Mutating an antibody Fv against the flagellar protein FliT

The target, FliT from Rhodocyclales: MLTPEICAAMYQCYASMLTAAQNNDLEALSAHEHTLAQLRMRAVEQHTPIELNRESIETMQAQIARMLEIDAQILEYVGPLLEETRKLLSGSVKDRAVRNAYRSAEF

The starting Fv: VH: QVQLVQSGGGLVKPGGSLRLSCAASGFTFSVYEMSWIRQAPGKGLEWVSDIFQFPNLKEYADFVKGRLTISRDNVKNSMYLHMNSLRVEDTAVYYCARLHSPYTVWGQGTLVTVSA VL: EIVMTQSPGTLSLSPGETATLSCRASQMVDPTYLAWYQQRRGQAPRLLIYGASRRATDTPDRFRGSGSGTDFILTISRLEPEDFAVYYCQYYSGLTYTFGQGTKLEIK

Predicted starting complex, target first:
Amino acid sequence: MLTPEICAAMYQCYASMLTAAQNNDLEALSAHEHTLAQLRMRAVEQHTPIELNRESIETMQAQIARMLEIDAQILEYVGPLLEETRKLLSGSVKDRAVRNAYRSAEF
Amino acid sequence: QVQLVQSGGGLVKPGGSLRLSCAASGFTFSVYEMSWIRQAPGKGLEWVSDIFQFPNLKEYADFVKGRLTISRDNVKNSMYLHMNSLRVEDTAVYYCARLHSPYTVWGQGTLVTVSA
Amino acid sequence: EIVMTQSPGTLSLSPGETATLSCRASQMVDPTYLAWYQQRRGQAPRLLIYGASRRATDTPDRFRGSGSGTDFILTISRLEPEDFAVYYCQYYSGLTYTFGQGTKLEIK
Repeated sequence: MLTPEICAAMYQCYASMLTAAQNNDLEALSAHEHTLAQLRMRAVEQHTPIELNRESIETMQAQIARMLEIDAQILEYVGPLLEETRKLLSGSVKDRAVRNAYRSAEF
Repeated sequence: QVQLVQSGGGLVKPGGSLRLSCAASGFTFSVYEMSWIRQAPGKGLEWVSDIFQFPNLKEYADFVKGRLTISRDNVKNSMYLHMNSLRVEDTAVYYCARLHSPYTVWGQGTLVTVSA
Repeated sequence: EIVMTQSPGTLSLSPGETATLSCRASQMVDPTYLAWYQQRRGQAPRLLIYGASRRATDTPDRFRGSGSGTDFILTISRLEPEDFAVYYCQYYSGLTYTFGQGTKLEIK
């Protein structure tokens, strides 16, 4: 269950990831992606329902909307780097395994 | 290069308090969650607590909630375990760790002995 | 709450033999978050296997992890003297980390 606390943590993670992407800081980007995966798991494992007031719902909605925008922006920063790396490796094929291995190595 | 250096252990009487310290170097401490794991003499590993880099989210094993408090200082690249109301069964080597696969980093361990 | 149960508790073998260590989860788990650690006497643990089957940096290829669902295996082929240590499986559930009780691999 997505709570206000977890939602705010995910939002802060995305904001930090945007900064890391803008600065070409692949270590920080990878570490924040790992934290985000943990926060998603925490949201799934959280079963206690919480009564949310209107202010909390509106804040969470704004945070979610901004996270979606940030996600698209991060892809724009790192996508070209991944494409250049593929070209250097003589890979002209779309290879999700190569891209995933590249990201995993940055943990 | 990448390392965690621990300090702050020792001998304390039941009901006493200690603060364990864990200093990080060689990596960007402020972007990683950190953990404490303990090991009683002759026993296995037991997870104690975890702390996220922000918004400073924390988790504790059921057996330690209320007595042990995890904290961190990202400016000093340090993590702490504040131990209160210690019991004899808290006697263990305490490890700080970065449990971030595929790269984990462990401190050298700090012995805490709780004895009358 | 997920419990990780290791077997056997102690395994006595000679160098050159193959060790098979078992780790059973109390419910189905995501192998992405299953790891194996080695702890030699007087040392901190070190990561051997992550993602159930992937070798960590500096893990020799004689160490192999396998399994899915609730049953996970660490196989150590052609045992070397330095392999006689205690081995732990560990799972991250999204809330907590859980270690198995350990399997002590000792020289016969």

Binder residues carry the prefix H: or L: for the heavy or light chain and are numbered sequentially along each chain. Residues without a prefix belong to the target.

The site is mostly helical. CDR-H2 reaches from E5, A9, Q12 and C13 across to T35, L39 and R42. CDR-H1 runs from E27 to Q38, CDR-H3 touches H34, and the light chain covers Q38, M41, R42 and E45. All structures and binding effects here are model predictions, and experiments might disagree.

Each variant is made from, and compared with, the current lead, which at first is the starting Fv.

1. In which direction does H:F54R/H:Y103D push binding? Sharply downward, by prediction. H:F54 in CDR-H2 packs against Q12, C13 and S16, while H:Y103 in CDR-H3 has no stable contact. The variant cannot be placed reliably. Arginine may suit that uncharged patch poorly, but the new aspartate could also be responsible.

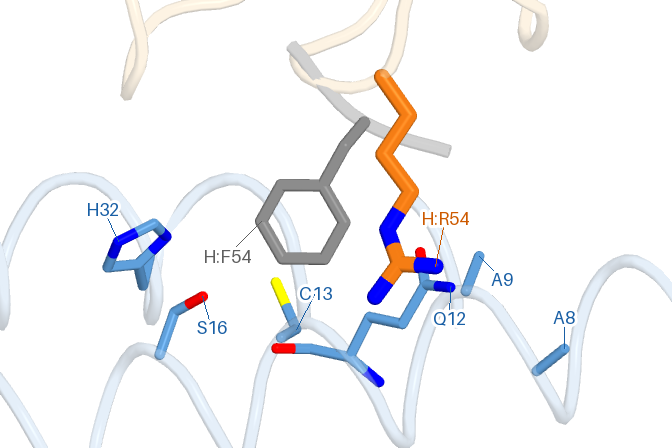
H:F54R near Q12, C13 and S16, overlaid on the earlier pose, with the old side chain gray, the new one orange and target residues blue. The close-ups each come from a single predicted structure, whose polar contacts are dashed; the description keeps to bonds found in a majority of the models.

2. What is H:T28N/H:L57I likely to do to binding? Likely nothing, so the current lead stays. Position 28 in CDR-H1 loses a faint touch on E27. In CDR-H2, isoleucine keeps leucine's contact with E5 and adds R42. H:F54 picks up A9 as H:P55 loses it, and H:E59 stops packing on R42. The contacts seem mostly to change hands.

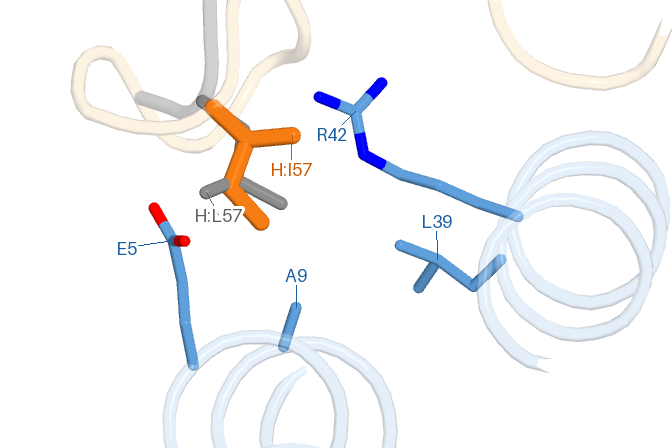
H:L57I with E5, A9, L39 and R42.

3. Would I regret ordering H:Q53Y? Probably; predicted binding gets worse. H:Q53 in CDR-H2 packs against T35 and hydrogen-bonds to it. With tyrosine, no dependable pose emerges. A rigid ring may be unable to put a polar group where the flexible glutamine puts its amide.

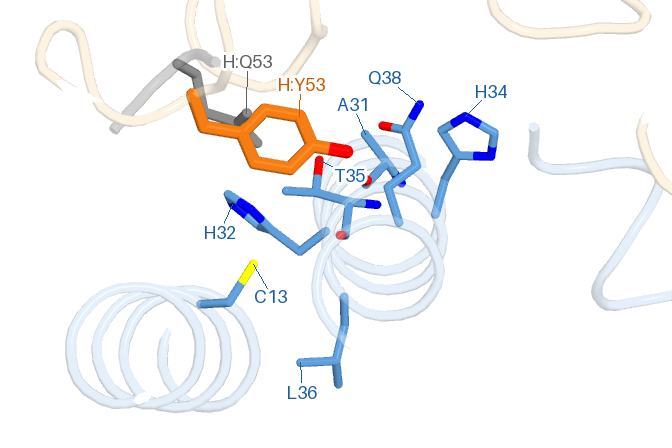
H:Q53Y overlaid on the earlier pose, beside H32, H34 and T35.

4. Does H:F54Y/H:P55D disrupt association with the target? No, modelled association is about the same, and the current lead stands. Tyrosine keeps Q12 and C13, gives up S16, adds A9 and T35, and both packs against and hydrogen-bonds to H32. The neighboring aspartate trades proline's A9 contact for packing and a hydrogen bond with Q12. The new bonds may only repay the cost of taking polar groups out of water.

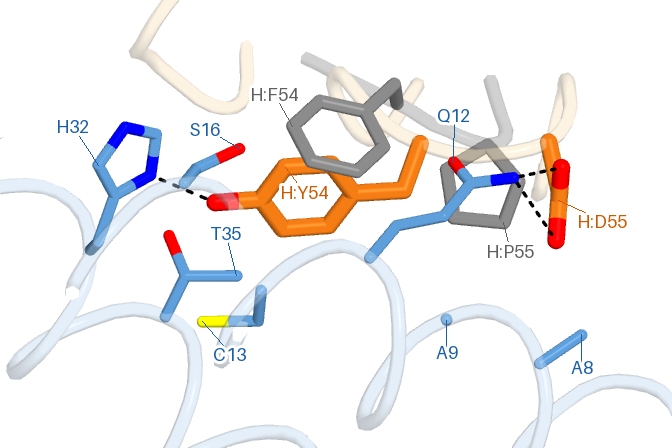
H:F54Y/H:P55D with A9, Q12, C13 and H32.

5. Is H:Y32K/H:L57H worth making? Probably not; binding is predicted to fall. H:Y32 in CDR-H1 hydrogen-bonds to E27 and rests on A31, and H:L57 packs against E5. Lysine and histidine might seem natural partners for two glutamates, yet the variant finds no trustworthy pose. Lost packing at either position could outweigh any attraction.

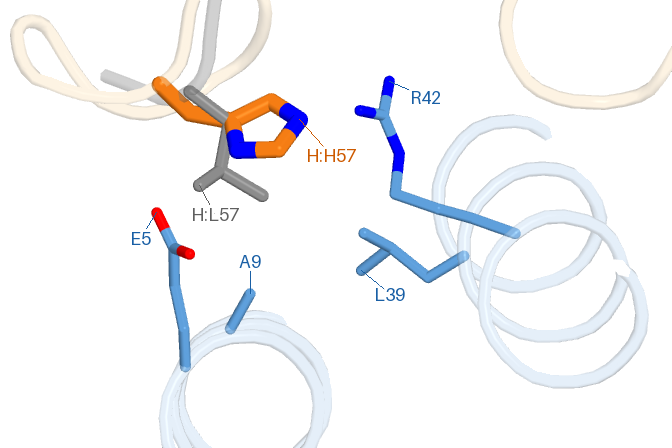
H:L57H overlaid on the earlier pose, near E5, A9 and R42.

6. Is H:Y32W/H:F52K an upgrade? No, a predicted downgrade, and its pose is uncertain. Tryptophan lacks the hydroxyl that tyrosine offers E27. In CDR-H2, lysine replaces a ring lying against T35, Q38 and L39, and would put positive charge near R42. Either change could account for the loss.

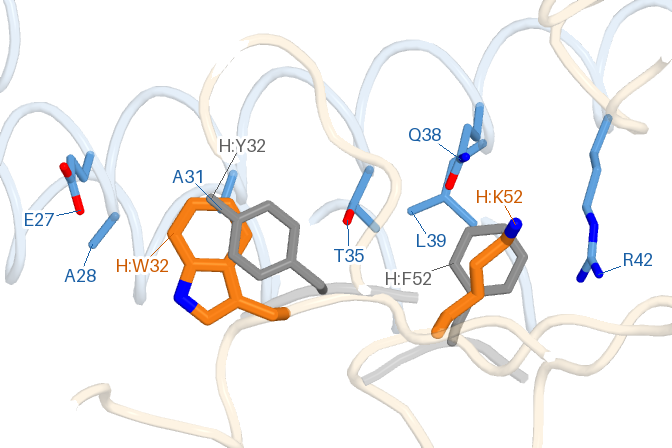
H:F52K/H:Y32W with E27, A31, T35, L39 and R42.

7. Which way does H:F54V move binding? Downward, in the model. The ring that covers Q12, C13 and S16 gives way to a short, branched side chain, and the complex is no longer placed with confidence. With the surrounding residues as they are, valine probably leaves too much of that packing unreplaced.

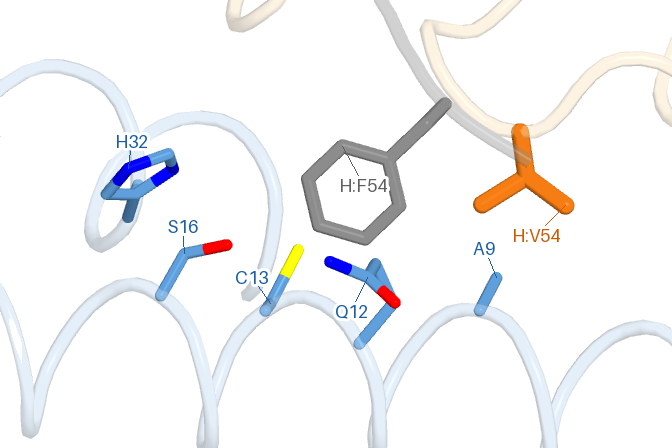
H:F54V beside Q12, C13 and S16.

8. What is H:F54R/H:L57F likely to do to binding? Likely diminish it greatly. Arginine again displaces the ring by Q12 and C13, while a bulkier side chain replaces the leucine on E5. No reliable pose results. Two steep drops now cast suspicion on H:F54R, though it has a companion mutation each time.

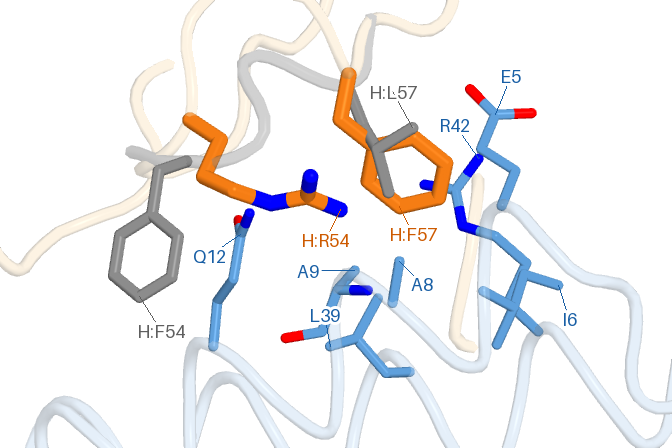
H:F54R/H:L57F overlaid on the earlier pose, with E5, A9 and Q12.

9. Would ordering H:T28S/H:Y32G/H:S101N be a cause for regret? Probably, as computed binding worsens and the pose becomes unclear. H:T28 only grazes E27, and H:S101 in CDR-H3 has no lasting contact. Glycine at 32 is the likeliest cause, since it removes the side chain that engages E27 and A31, but the three changes are not separated.

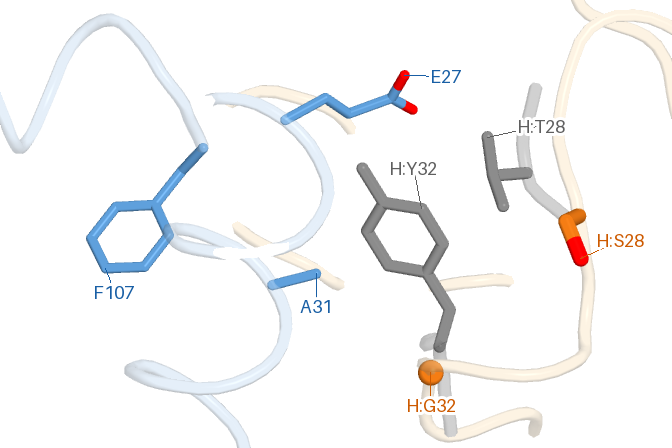
H:Y32G/H:T28S overlaid on the earlier pose, near E27 and A31.

10. Does H:Q53I/H:L57N/L:L95V disrupt association? Yes, the model expects weaker association and offers no firm pose. Isoleucine cannot make glutamine's side-chain hydrogen bond to T35. Asparagine puts a polar group where leucine packs on E5, and valine shortens the CDR-L3 side chain that meets R42 and E45. Any of these could contribute.

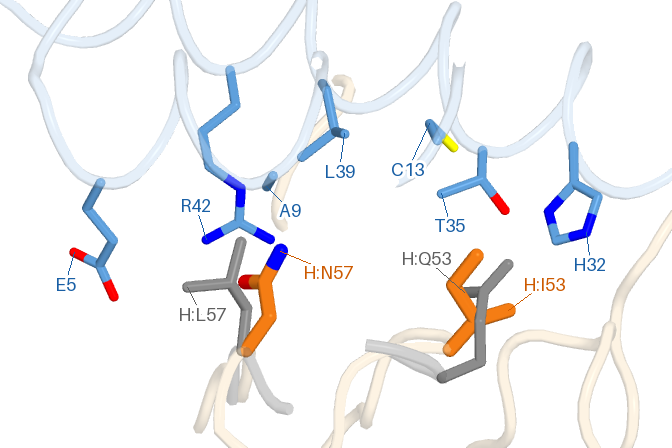
H:Q53I/H:L57N overlaid on the earlier pose, with E5, H32 and T35.

11. Is H:E33S/L:L95F worth a try? Probably, yes. A gain in binding is predicted, and this variant becomes the current lead. In CDR-H1, serine keeps glutamate's hydrogen bond to Q38 but drops the one to T35, while H:Q53 gains one to H32. Phenylalanine packs on R42 and E45, as leucine did. Its broad face may cover those long side chains better, or removing a charge at 33 may help; the pair shares the credit.

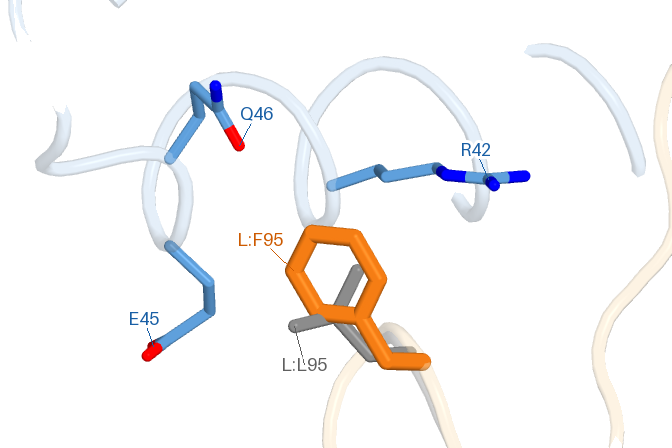
L:L95F against R42, E45 and Q46.

12. Is L:G94T an upgrade? No, it is predicted to be a major downgrade. This CDR-L3 glycine only brushes M41 and R42, yet threonine leaves the Fv without a convincing pose. Such light contacts do not explain the loss. The loop may need a backbone shape that favors glycine, or may have no room for a side chain.

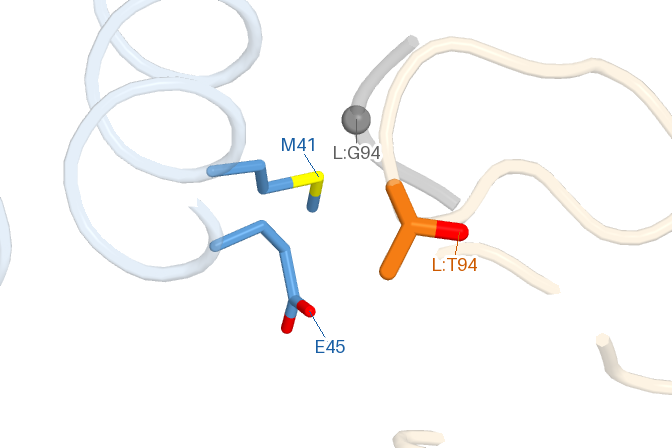
L:G94T near M41 and E45.

13. In which direction does H:F52L/H:F54V/H:L99H push binding? Strongly upward, by prediction, making this the current lead. Leucine at 52 keeps T35 and L39 but loses Q38. Valine retains only Q12 from the ring's contacts with A9, Q12 and C13. Position 99 in CDR-H3 has no stable target contact before or after.

Elsewhere, H:D50 takes over the R42 salt bridge from H:E59, H:L57 reaches A9, and H:S101 meets H34. A slimmer CDR-H2 may let the Fv settle differently. H:F54V alone lowered predicted binding in the starting Fv, so its effect may depend on context, or its companions may outweigh it.

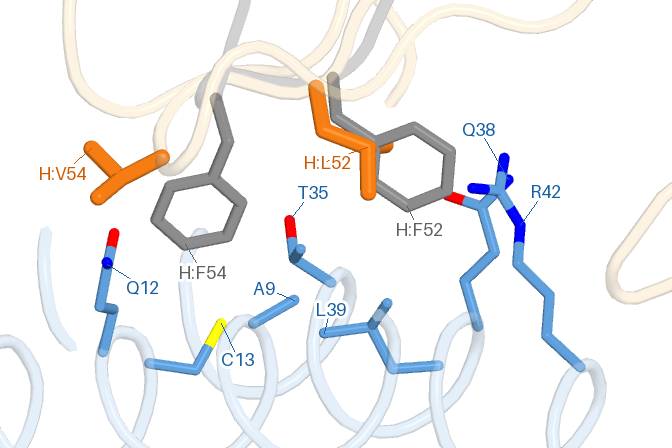
H:F52L/H:F54V with Q12, T35, L39 and R42.

14. What is H:E59W/H:S101N/L:F95D likely to do to binding? Likely reduce it severely. Tryptophan in CDR-H2 packs on R42, which the glutamate now only skims, but asparagine loosens the contact with H34. Aspartate at 95 makes a backbone hydrogen bond to R42, yet gives up the ring's packing there and sets a negative charge against E45. Repulsion is a plausible cause. Contacts around Q38 also rearrange, with L:G94 losing its backbone hydrogen bond, and H:L57 leaves A9.

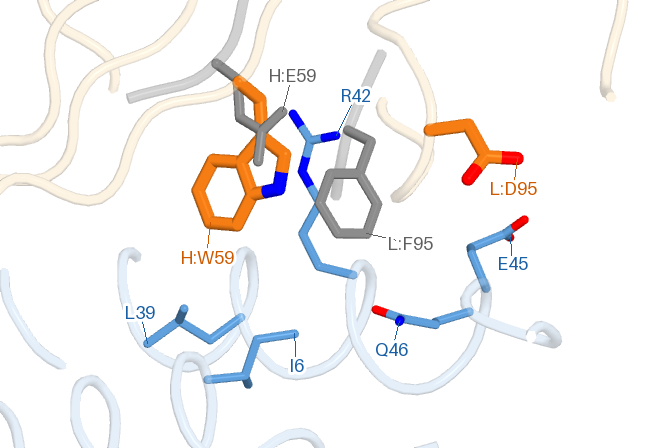
L:F95D/H:E59W with L39, R42 and E45.

15. Would I regret ordering H:F27L/H:S101L/L:G94D? Very probably; modelled binding is much worse, with no credible pose. H:F27 in CDR-H1 hardly reaches E27, and H:S101 packs on H34. In the current lead, the backbone of L:G94 hydrogen-bonds to Q38, R42 and E45. Aspartate could distort that arrangement and repel E45. This agrees with the threonine result, though the other two mutations may add to the loss.

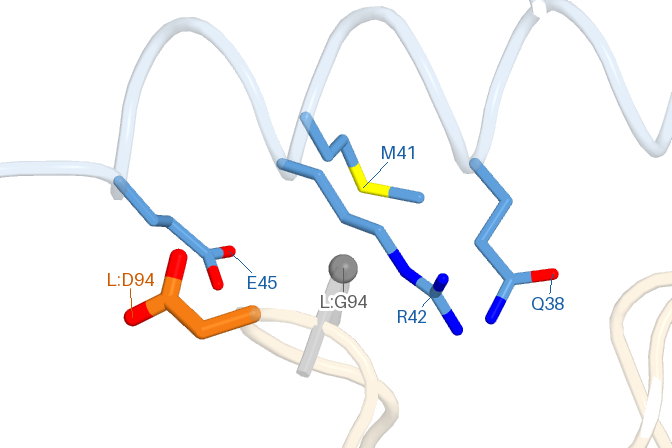
L:G94D overlaid on the earlier pose, among Q38, M41, R42 and E45.

16. Does H:L57F/H:H100Y/L:Y33L disrupt association? Yes, badly, according to the prediction, and no pose can be trusted. H:L57 packs on E5 and A9. H:H100 in CDR-H3 lies against S30 and H34 and hydrogen-bonds to S30, while L:Y33 in CDR-L1 covers M41. Larger rings may crowd the first two spots, and leucine may fall short of M41. With three areas changed, the cause stays open.

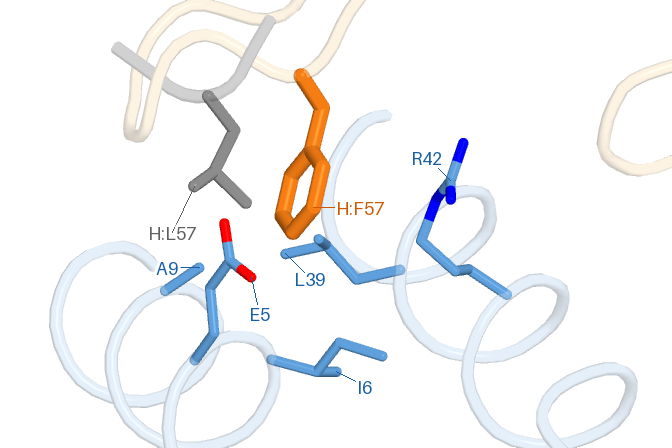
H:L57F beside E5, A9 and L39.

17. Is H:P55G worth making? Probably, yes. Binding is predicted to improve, and the variant becomes the current lead. Proline in CDR-H2 packs on A9 and Q12; glycine instead hydrogen-bonds to Q12 through its backbone. H:V54 picks up A9, while L:Y92 loses a hydrogen bond to Q38. Removing proline frees a backbone NH and loosens the loop, which may let it fit the helix better.

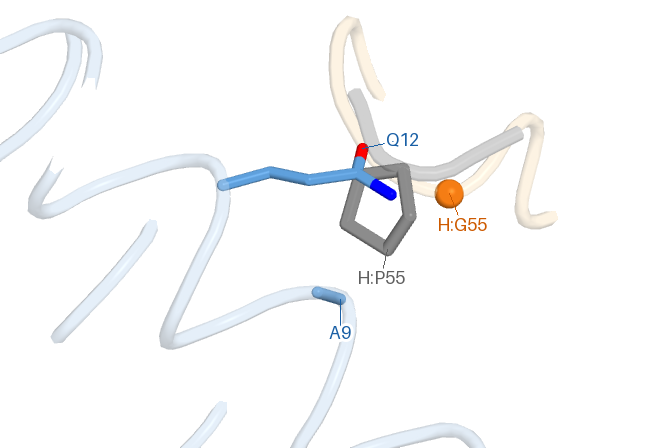
H:P55G with A9 and Q12.

That last variant is the best overall. It carries H:E33S/H:F52L/H:F54V/H:P55G/H:L99H/L:L95F, has a confidently modelled interface, and is predicted to bind far better than the starting Fv.

Its sequence: VH: QVQLVQSGGGLVKPGGSLRLSCAASGFTFSVYSMSWIRQAPGKGLEWVSDILQVGNLKEYADFVKGRLTISRDNVKNSMYLHMNSLRVEDTAVYYCARHHSPYTVWGQGTLVTVSA VL: EIVMTQSPGTLSLSPGETATLSCRASQMVDPTYLAWYQQRRGQAPRLLIYGASRRATDTPDRFRGSGSGTDFILTISRLEPEDFAVYYCQYYSGFTYTFGQGTKLEIK

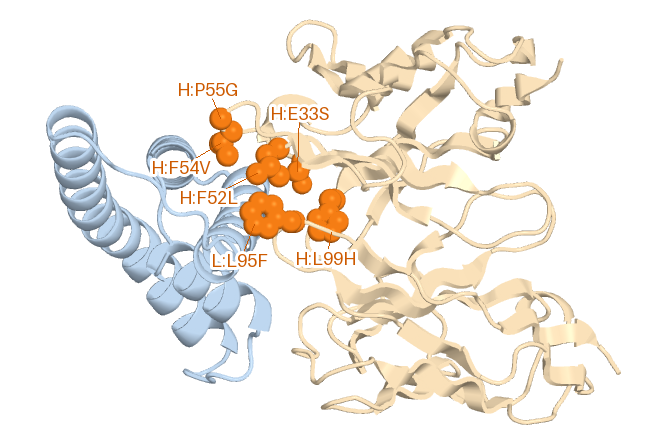
The final complex, with the target pale blue, the binder pale orange and the side chains that differ from the start as orange spheres.

What does this FliT site want from a binder? In CDR-H2, the predictions favor compact nonpolar side chains in combination: H:L52 on L39 and R42, H:V54 on A9, Q12 and C13, and leucine at 57 on E5, where isoleucine also seems tolerated. They favor glycine at H:55, with its backbone bonded to Q12, and an acidic partner for R42, here H:D50.

From E27 to T35, the favored residues both pack and hydrogen-bond: H:Y32 at E27, H:H100 at S30 and H:Q53 at T35. H:V31 adds nonpolar cover on A28, A31 and H32. In the light chain, the predictions favor glycine at L:94, bonding through its backbone to Q38, R42 and E45, with the ring of L:F95 beside it. L:Y33 and L:Y92 cover M41, and L:Y97 hydrogen-bonds to Q38.

The clearest things to avoid, each predicted to hurt on its own, are threonine at L:94, tyrosine at H:53, and valine at H:54 in the otherwise unchanged starting Fv. Combined mutations give less direct evidence against arginine at H:54, phenylalanine at H:57, replacing H:Y32, and placing acidic side chains near E45.